Antibody Fv design against a DUF2384 domain-containing protein from Gammaproteobacteria

Target sequence: MKRVEKTEHKNISLNFPKLEKCCEELLNEDEKAYLFPILVDWTGSDVNAALWLKSETISAFGGQTGLEVCRSHNSENFVHYIQHIEIGGFA

Starting Fv sequence: VH: QVQLVQSGAEVKKPGASVKVSCKASGYTITDYAINWVRQAPGQGLEWMGWILPKHGITDYAQKVQGRVTMTADTSTSTAYMDLRSLRSDDTAVYYCARRIDYGDDDVRSVWGQGTTVTVSS VL: DIVMTQTPLSLSVTPGQPASISCKSSQSSLLGSGINRLYWYLQKPGQPPQLLIYEASNLASGVPDRFSGSGSGTDFTLKISRVEAEDVGIYYCMQVDFDRATFGQGTKVEIK

In silico complex, binder last:
Amino acid sequence: MKRVEKTEHKNISLNFPKLEKCCEELLNEDEKAYLFPILVDWTGSDVNAALWLKSETISAFGGQTGLEVCRSHNSENFVHYIQHIEIGGFA
Amino acid sequence: QVQLVQSGAEVKKPGASVKVSCKASGYTITDYAINWVRQAPGQGLEWMGWILPKHGITDYAQKVQGRVTMTADTSTSTAYMDLRSLRSDDTAVYYCARRIDYGDDDVRSVWGQGTTVTVSS
Amino acid sequence: DIVMTQTPLSLSVTPGQPASISCKSSQSSLLGSGINRLYWYLQKPGQPPQLLIYEASNLASGVPDRFSGSGSGTDFTLKISRVEAEDVGIYYCMQVDFDRATFGQGTKVEIK
């Protein structure tokens, strides 16, 4: 079941320049292609998604931001967490 | 068939702890979040938190933050909810519930049968 | 925190008559994709809750088409076109905000 269309790998930096810049080497291309459209759907824009990732704390990760989680080599757990939310969470 | 089977009823004194188990069968536990929801006698549903069994990621409702620990043992396909420092207002039926499956044409939720926890002096 | 308000809290219905339940949220459930993270559950007497409606308007598997959901953003409605004896129980709306769930206080539906 898909709620947000996945992005082609070749268009990531064209479509999501702010997110690409803040995530550079923290996420691989497959992770970026999956995460970026979802984050934009939640926040409304590339700019807002990048800001969310840098600034909003996540209680599931002890109050770290998404970027802090990825920097601690925990990107697999972050992707899994986003998948949980994207496919319904509780629902 | 997908099924969640919970441990039996518990009677506890204030200040004690309770650990409720939720055994999953008919699916791979690491594919779905397990939520915990409780219902005090005559009251509505109250979400307590969830666990992602694959990596042990959890998030808890503010009301129980600091008193609850949710865990999962993927080798036994079992999720656990441990609630500490029990009070009389923790008396409730505790449910585990699997995340909704948005599969092909068969969207459904799966809930355990509930575990009654009674906290009384 | 999100506050979910259901009205009425109790509803007594003659068999075969329609019923309508309102759910209002203090925060919009609408995502940019157009999906509303709003759900309806029925808890029949002595049973765990069961899913009726997902994402505001979609029937869950096995739910009769006399049930329907509508609304968007903050205001949602569950309708039962013709109430049957097996529809007795407590109806809950639930909203997902990011990774957290919030239930309404419930609407008890009973037969006159």
């Amino acid at each position: 079941m898909k709620r947000v269309e996945k992005t082609e790998h070749k268009n990531i930096s064209l479509n999501f320049p702010k997110l690409e810049k803040c995530c550079e080497e923290l996420l691989n291309e497959d992770e970026k292609a999956y995460l970026f459209p979802i984050l934009v759907d939640w926040t409304g824009s590339d700019v807002n998604a990048a800001l969310w990732l840098k600034s909003e704390t996540i209680s599931a990760f002890g109050g770290q931001t998404g970027l802090e989680v990825c920097r601690s080599h925990n990107s697999e757990n972050f992707v899994h967490y986003i998948q949980h939310i994207e496919i319904g969470g509780f629902a | 068939q997908v099924q969640l089977v919970q441990s039996g009823a518990e009677v506890k004194k204030p200040g004690a702890s309770v650990k409720v188990s939720c055994k999953a069968s008919g699916y791979t536990i690491t594919d779905y979040a397990i939520n915990w929801v409780r219902q005090a006698p005559g009251q509505g549903l109250e979400w307590m938190g969830w666990i992602l069994p694959k990596h042990g990621i959890t998030d808890y409702a503010q009301k129980v933050q600091g008193r609850v620990t949710m865990t999962a043992d993927t080798s036994t396909s079992t999720a656990y909810m441990d609630l500490r420092s029990l009070r009389s207002d923790d008396t409730a039926v505790y449910y585990c519930a699997r995340r909704i499956d948005y599969g092909d044409d068969d969207v459904r939720s799966v809930w355990g049968q509930g575990t009654t926890v009674t906290v009384s002096s | 925190d999100i506050v979910m308000t259901q009205t009425p809290l109790s509803l007594s219905v003659t068999p075969g008559q329609p019923a309508s339940i309102s759910c209002k949220s203090s925060q919009s459930s609408l995502l940019g994709s157009g999906i509303n993270r709003l759900y309806w559950y029925l808890q029949k007497p002595g049973q765990p809750p069961q899913l009726l409606i997902y994402e505001a308007s979609n029937l869950a598997s096995g739910v009769p088409d006399r049930f329907s959901g509508s609304g968007s953003g903050t205001d949602f409605t569950l309708k039962i076109s013709r109430v049957e004896a097996e529809d007795v129980g407590i109806y809950y709306c639930m909203q997902v905000d990011f990774d957290r769930a919030t239930f309404g206080q419930g609407t008890k539906v009973e037969i006159k």

The site centres on the target's C-terminal helix and its tail, Gly88 to Ala91. At the start, CDR-H2 lies against Asn77, His80, Tyr81, His84 and the Ser59 to Phe61 loop. CDR-L3 meets Trp42, Trp52, Tyr81 and Ile85, CDR-L1 reaches Asp41 and Arg3, and CDR-H3 follows the tail, whose Phe90 sits between the two antibody domains.

Binder residues are labelled VH or VL, and unlabelled residues belong to the target. Numbering is sequential along each chain and follows no antibody scheme. All structures and effects on binding come from computational prediction, not from laboratory measurement. Each trial edits the best design so far, called the parent.

Trial 1. With VH Thr58Ser, the target is predicted to find the binder an essentially unchanged partner. Both side chains only graze Ala60 from CDR-H2, so the threonine methyl group appears to add little. The parent stays.

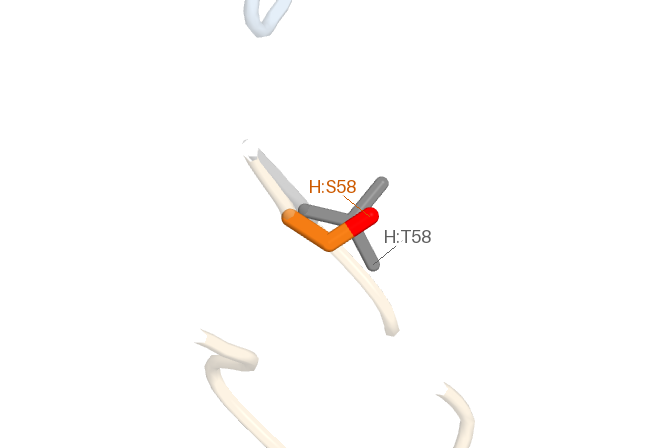
VH Thr58Ser, with the old side chain gray and the new one orange; target residues are blue in close-ups, though none is near enough to appear here. Dashes in these pictures mark polar contacts in a single prediction; a bond that most other predictions lack is treated as absent in the text.

Trial 2. The VL Asp99Pro variant is expected to bind far less tightly than the parent. The CDR-L3 aspartate hydrogen-bonds to Tyr81 and rests against both Tyr81 and Ile85. With proline, no reliable binding arrangement emerges. Proline cannot supply that side-chain bond and restricts the backbone, and either could account for the loss.

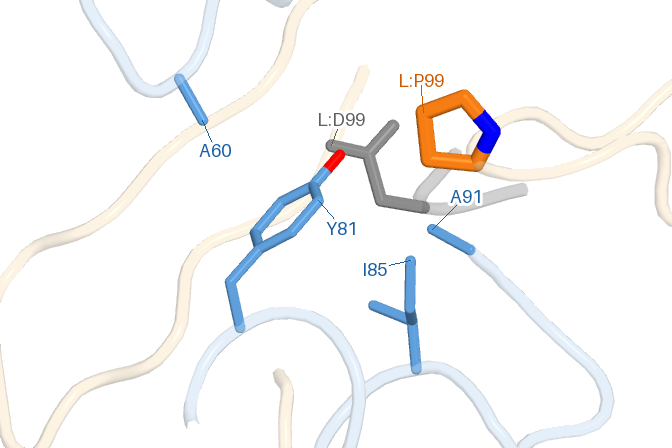
VL Asp99Pro beside target Ala60, Tyr81, Ile85 and Ala91.

Trial 3. If the binder is edited by VL Val96His, it is predicted to bind less strongly. This CDR-L3 valine makes only glancing contact with Phe90, yet the histidine variant cannot be placed on the target with confidence. A larger, polar ring may crowd the space that receives the tail.

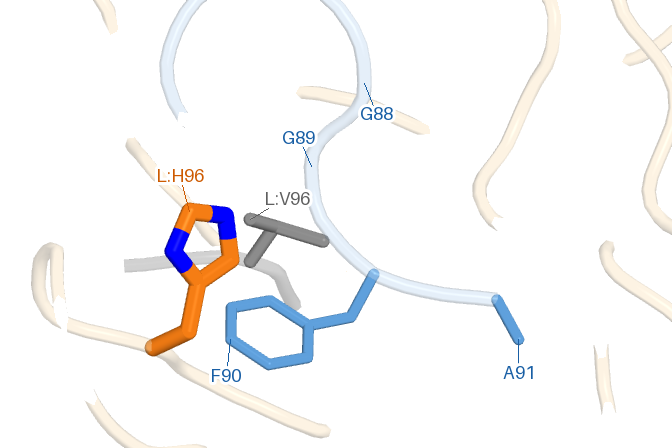
VL Val96His with target Gly88, Gly89, Phe90 and Ala91.

Trial 4. Judged against the parent, VH Ile57Ser confers diminished predicted binding. The CDR-H2 isoleucine nestles against Phe61, Asn77 and Tyr81, whereas the serine complex is too uncertain to read. A small hydroxyl side chain probably cannot replace a hydrocarbon surface next to two aromatic rings.

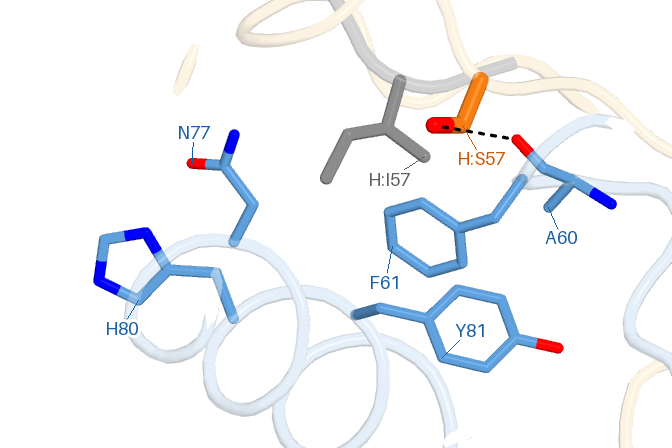
VH Ile57Ser among target Ala60, Phe61, Asn77, His80 and Tyr81.

Trial 5. For VL Ile35Val together with VL Tyr39Asp, the computed binding verdict is neutral. Shortening VL Ile35 removes its contact with Arg3, and neither residue at VL 39 touches the target consistently. Elsewhere, VH Arg99 leaves Ile87, and VH Ile100 loses its backbone bond to Phe90 and its contact with Ala91. These losses carry no evident cost, but neither swap is kept.

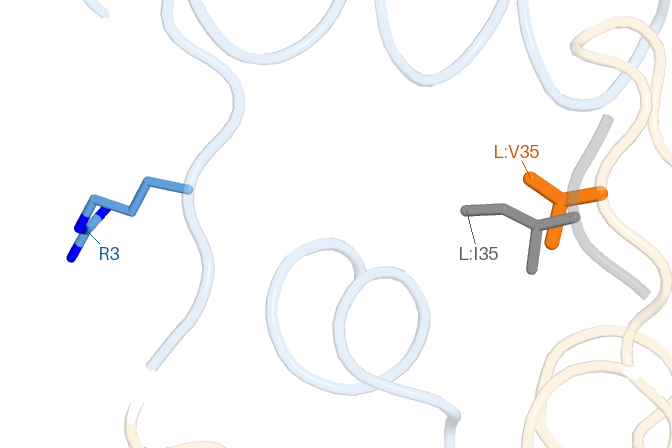
VL Ile35Val near target Arg3.

Trial 6. If VL Asp99Val is engineered in, the target is expected to find the binder a far looser partner. As with proline, a defined contact with Tyr81 and Ile85 gives way to an unresolved complex. Valine lacks proline's backbone constraint, so the likelier common cause is loss of the carboxylate that bonds to Tyr81.

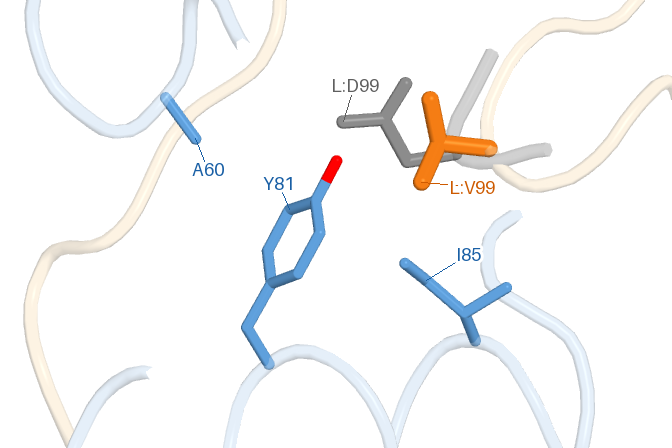
VL Asp99Val beside target Ala60, Tyr81 and Ile85.

Trial 7. The variant combining VH His55Tyr and VH Thr58Ala is predicted to bind more tightly than the parent. Tyrosine gives up histidine's hydrogen bond to Asn77 but still covers Glu76, Asn77 and His80, while alanine skims Ala60 as threonine does. VH Asn35 gains a hydrogen bond to the Gly89 backbone. The larger ring may suit the helix surface better, although this trial cannot separate the swaps. Both pass into the new parent.

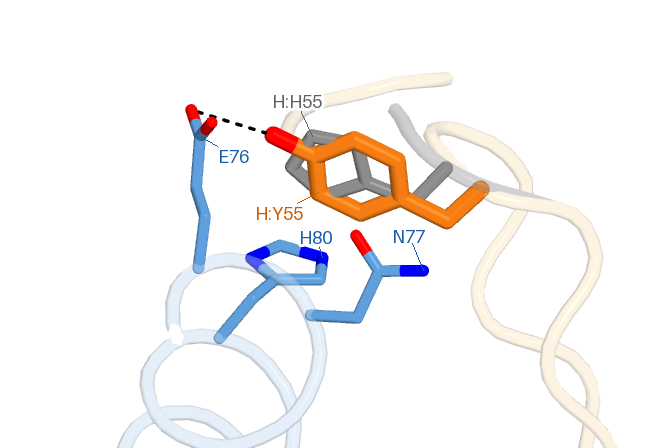
VH His55Tyr with target Glu76, Asn77 and His80.

Trial 8. Edited by VH Arg99Asp, the binder is expected to bind less strongly. The CDR-H3 arginine lies against Ile87 and Gly89. Aspartate keeps Gly89 and adds a hydrogen bond to His84, but no longer reaches Ile87. VH Asn35 also loses its bond to Gly89, and VH Ile100 its backbone bond and packing with Phe90. The new polar contact apparently does not repay a poorer hold on the tail.

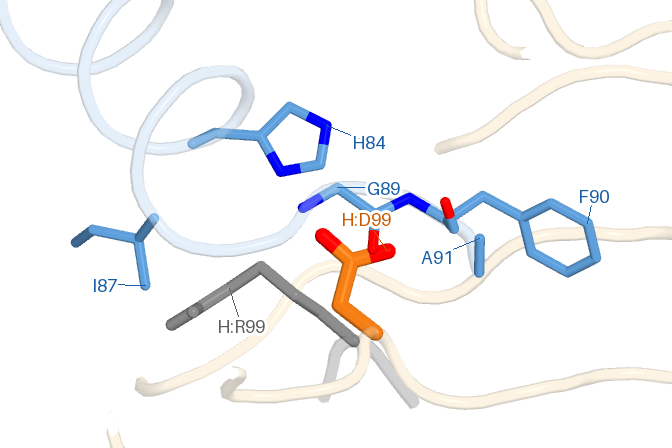
VH Arg99Asp among target His84, Ile87, Gly89, Phe90 and Ala91.

Trial 9. Compared with the parent, VL Ser33Glu confers greatly improved predicted binding. Glutamate retains the backbone hydrogen bond to Asp41, drops serine's side-chain bond and brings a negative charge close to that aspartate, so the local contacts do not explain the gain. Changes farther away may contribute: VL Arg37 bonds to the Glu86 backbone, and VH Tyr102 and VL Tyr39 meet Ala91. Against that, VH Asn35 and VH Arg99 lose their respective bond and packing with Gly89, and VH Ile100 loses its backbone bond to Phe90. The swap is carried forward.

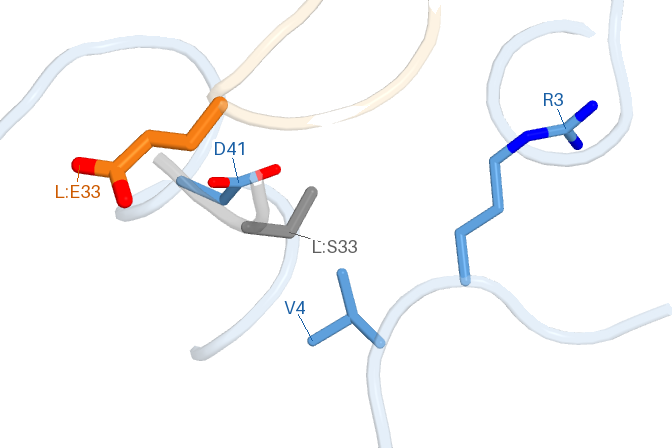
VL Ser33Glu near target Arg3, Val4 and Asp41.

Trial 10. For VH Asp59Thr, the modelled binding verdict is strongly unfavorable. The aspartate sits against the target's Ser59 and Ala60, hydrogen-bonding to the serine and to the alanine backbone. Threonine trades all of this for a bond to Tyr81. Neighbouring residues gain some helix contacts, but VH Trp50 leaves Ala60, and VH Leu52 and VH Lys54 leave His80. The carboxylate probably anchors CDR-H2 to the target loop in a way that a hydroxyl cannot.

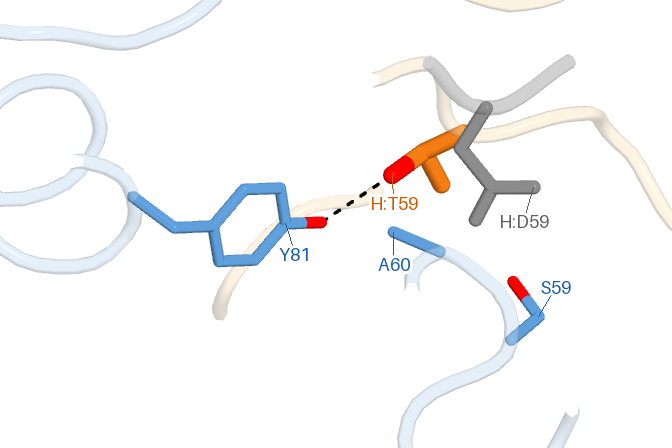
VH Asp59Thr beside target Ser59, Ala60 and Tyr81.

Trial 11. With VL Ile35Pro built in, the target is predicted to find the binder a tighter partner. Isoleucine touches Arg3, whereas proline makes no lasting target contact. Phe90 exchanges its contacts with VH Val37 and VH Trp47 for VH Trp50 and a backbone bond to VH Asn35, and VH Tyr102 leaves Ala91. The benefit therefore looks indirect, perhaps arising from a stiffer CDR-L1. This variant becomes the parent.

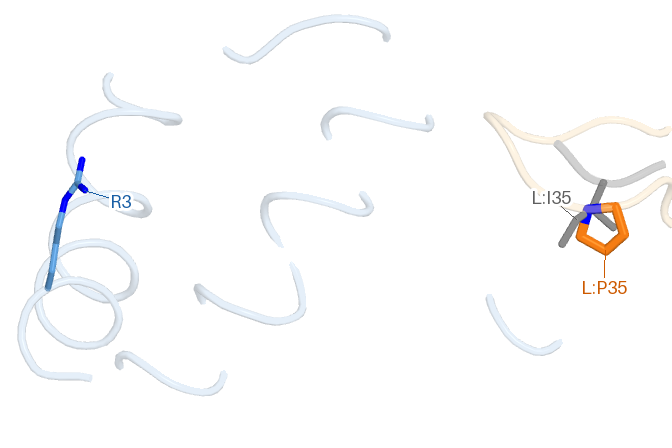
VL Ile35Pro near target Arg3.

Trial 12. Taken alone, VH Ile57Trp is expected to make binding far weaker than the parent's. Isoleucine here contacts Phe61 and Asn77. Tryptophan adds Ala60, His80 and Tyr81, but the binder shifts on the target. Phe90 gains VH Trp47 and VL Ala101 while losing its bond to VH Asn35, VH Trp50 leaves Ala60, and VH Leu52 leaves His80. Together with the serine result, this suggests a space suited to a medium-sized hydrophobic side chain.

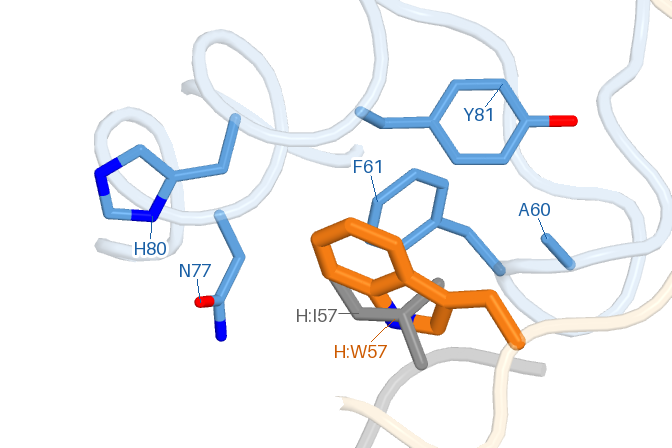
VH Ile57Trp among target Ala60, Phe61, Asn77, His80 and Tyr81.

Trial 13. If VH Arg99Asp is applied to the current parent, it is predicted to bind less strongly. Aspartate again bonds to His84 and touches Gly89 at the expense of Ile87, and this time VH Trp50 loses Phe90. The same result in two backgrounds suggests that arginine's long reach to Ile87 is useful, though charge may matter too.

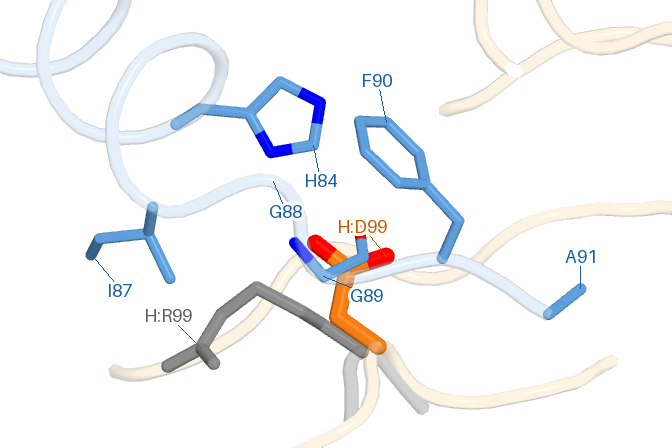
VH Arg99Asp with target His84 and Ile87 through Ala91.

Trial 14. Judged against the parent, VL Phe98Trp confers no appreciable change in computed binding. Tryptophan preserves the contacts with Trp42, Trp52 and Ile85 and adds a hydrogen bond to Tyr81. This hydrophobic patch seems to accept a larger ring without rewarding the extra bond. Phenylalanine stays.

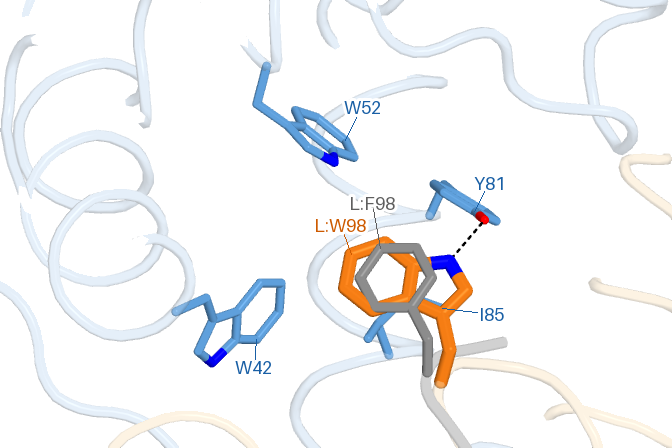
VL Phe98Trp beside target Trp42, Trp52, Tyr81 and Ile85.

Trial 15. For VH Tyr102Thr with VL Phe98Tyr, the predicted binding verdict is unfavorable. At VH 102, ring packing against Ile87 and Gly89 gives way to a hydrogen bond to the Ile87 backbone. VL Tyr98 keeps Trp42 and Ile85 but loses Trp52, and VL Asp99 slips off Ile85. Reduced packing is a plausible cause, but it cannot be assigned to either swap alone.

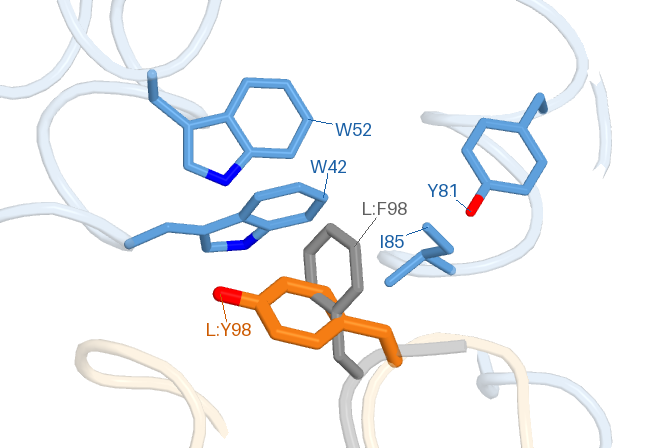
VL Phe98Tyr beside target Trp42, Trp52, Tyr81 and Ile85.

Trial 16. With VH Ala58Ser, the target is expected to find the binder much the same partner. Both residues merely brush Ala60, and the parent stays. Since serine matches alanine here and threonine in trial 1, VH His55Tyr is the likelier source of the gain in trial 7.

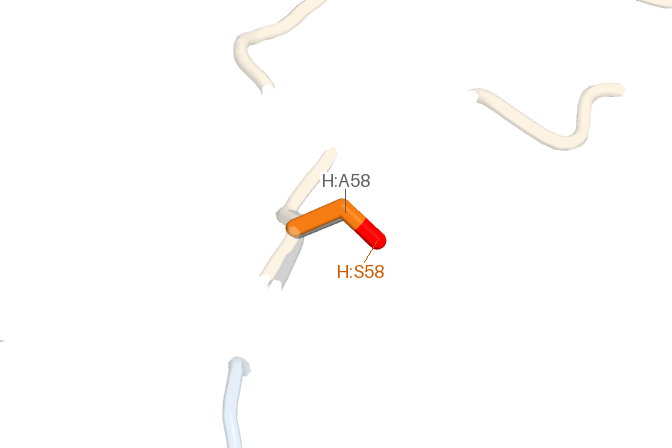
VH Ala58Ser, with no target residue near enough to be drawn.

The best design carries VH His55Tyr, VH Thr58Ala, VL Ser33Glu and VL Ile35Pro. It is predicted to bind far better than the starting Fv, and its interface is modelled with confidence.

Final Fv sequence: VH: QVQLVQSGAEVKKPGASVKVSCKASGYTITDYAINWVRQAPGQGLEWMGWILPKYGIADYAQKVQGRVTMTADTSTSTAYMDLRSLRSDDTAVYYCARRIDYGDDDVRSVWGQGTTVTVSS VL: DIVMTQTPLSLSVTPGQPASISCKSSQSSLLGEGPNRLYWYLQKPGQPPQLLIYEASNLASGVPDRFSGSGSGTDFTLKISRVEAEDVGIYYCMQVDFDRATFGQGTKVEIK

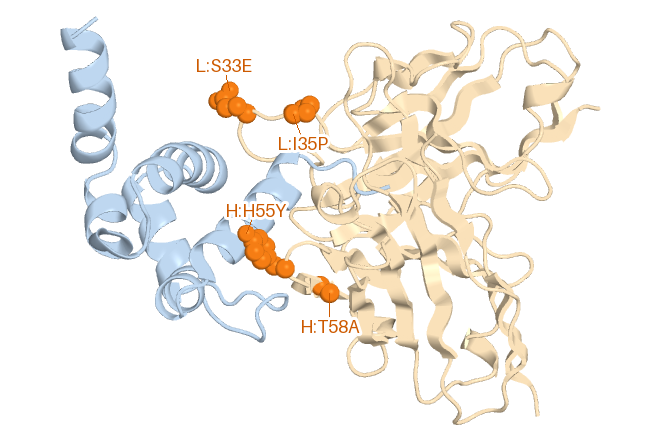
The whole final complex, with the target pale blue, the binder pale orange and the side chains that differ from the start as orange spheres.

Against this target, the predictions favor two aspartate anchors: VL Asp99 at Tyr81, and VH Asp59 at Ser59 and Ala60. Around them, they favor a medium-sized hydrophobic residue at VH 57, probably tyrosine at VH 55, and phenylalanine or tryptophan at VL 98 against Trp42, Trp52 and Ile85. Near the tail, they support keeping the long VH Arg99 and the compact VL Val96, and less certainly VH Tyr102. In CDR-L1 they prefer glutamate at VL 33 and proline at VL 35, for reasons the direct contacts leave open. VH 58 tolerates each small residue tried.

The swaps to avoid, on these predictions, are replacing either anchor, putting serine or tryptophan at VH 57, histidine at VL 96 or aspartate at VH 99, and combining VH Tyr102Thr with VL Phe98Tyr. An added hydrogen bond or a broader contact is not enough by itself to improve predicted binding, especially when it disturbs the fit along the helix and tail.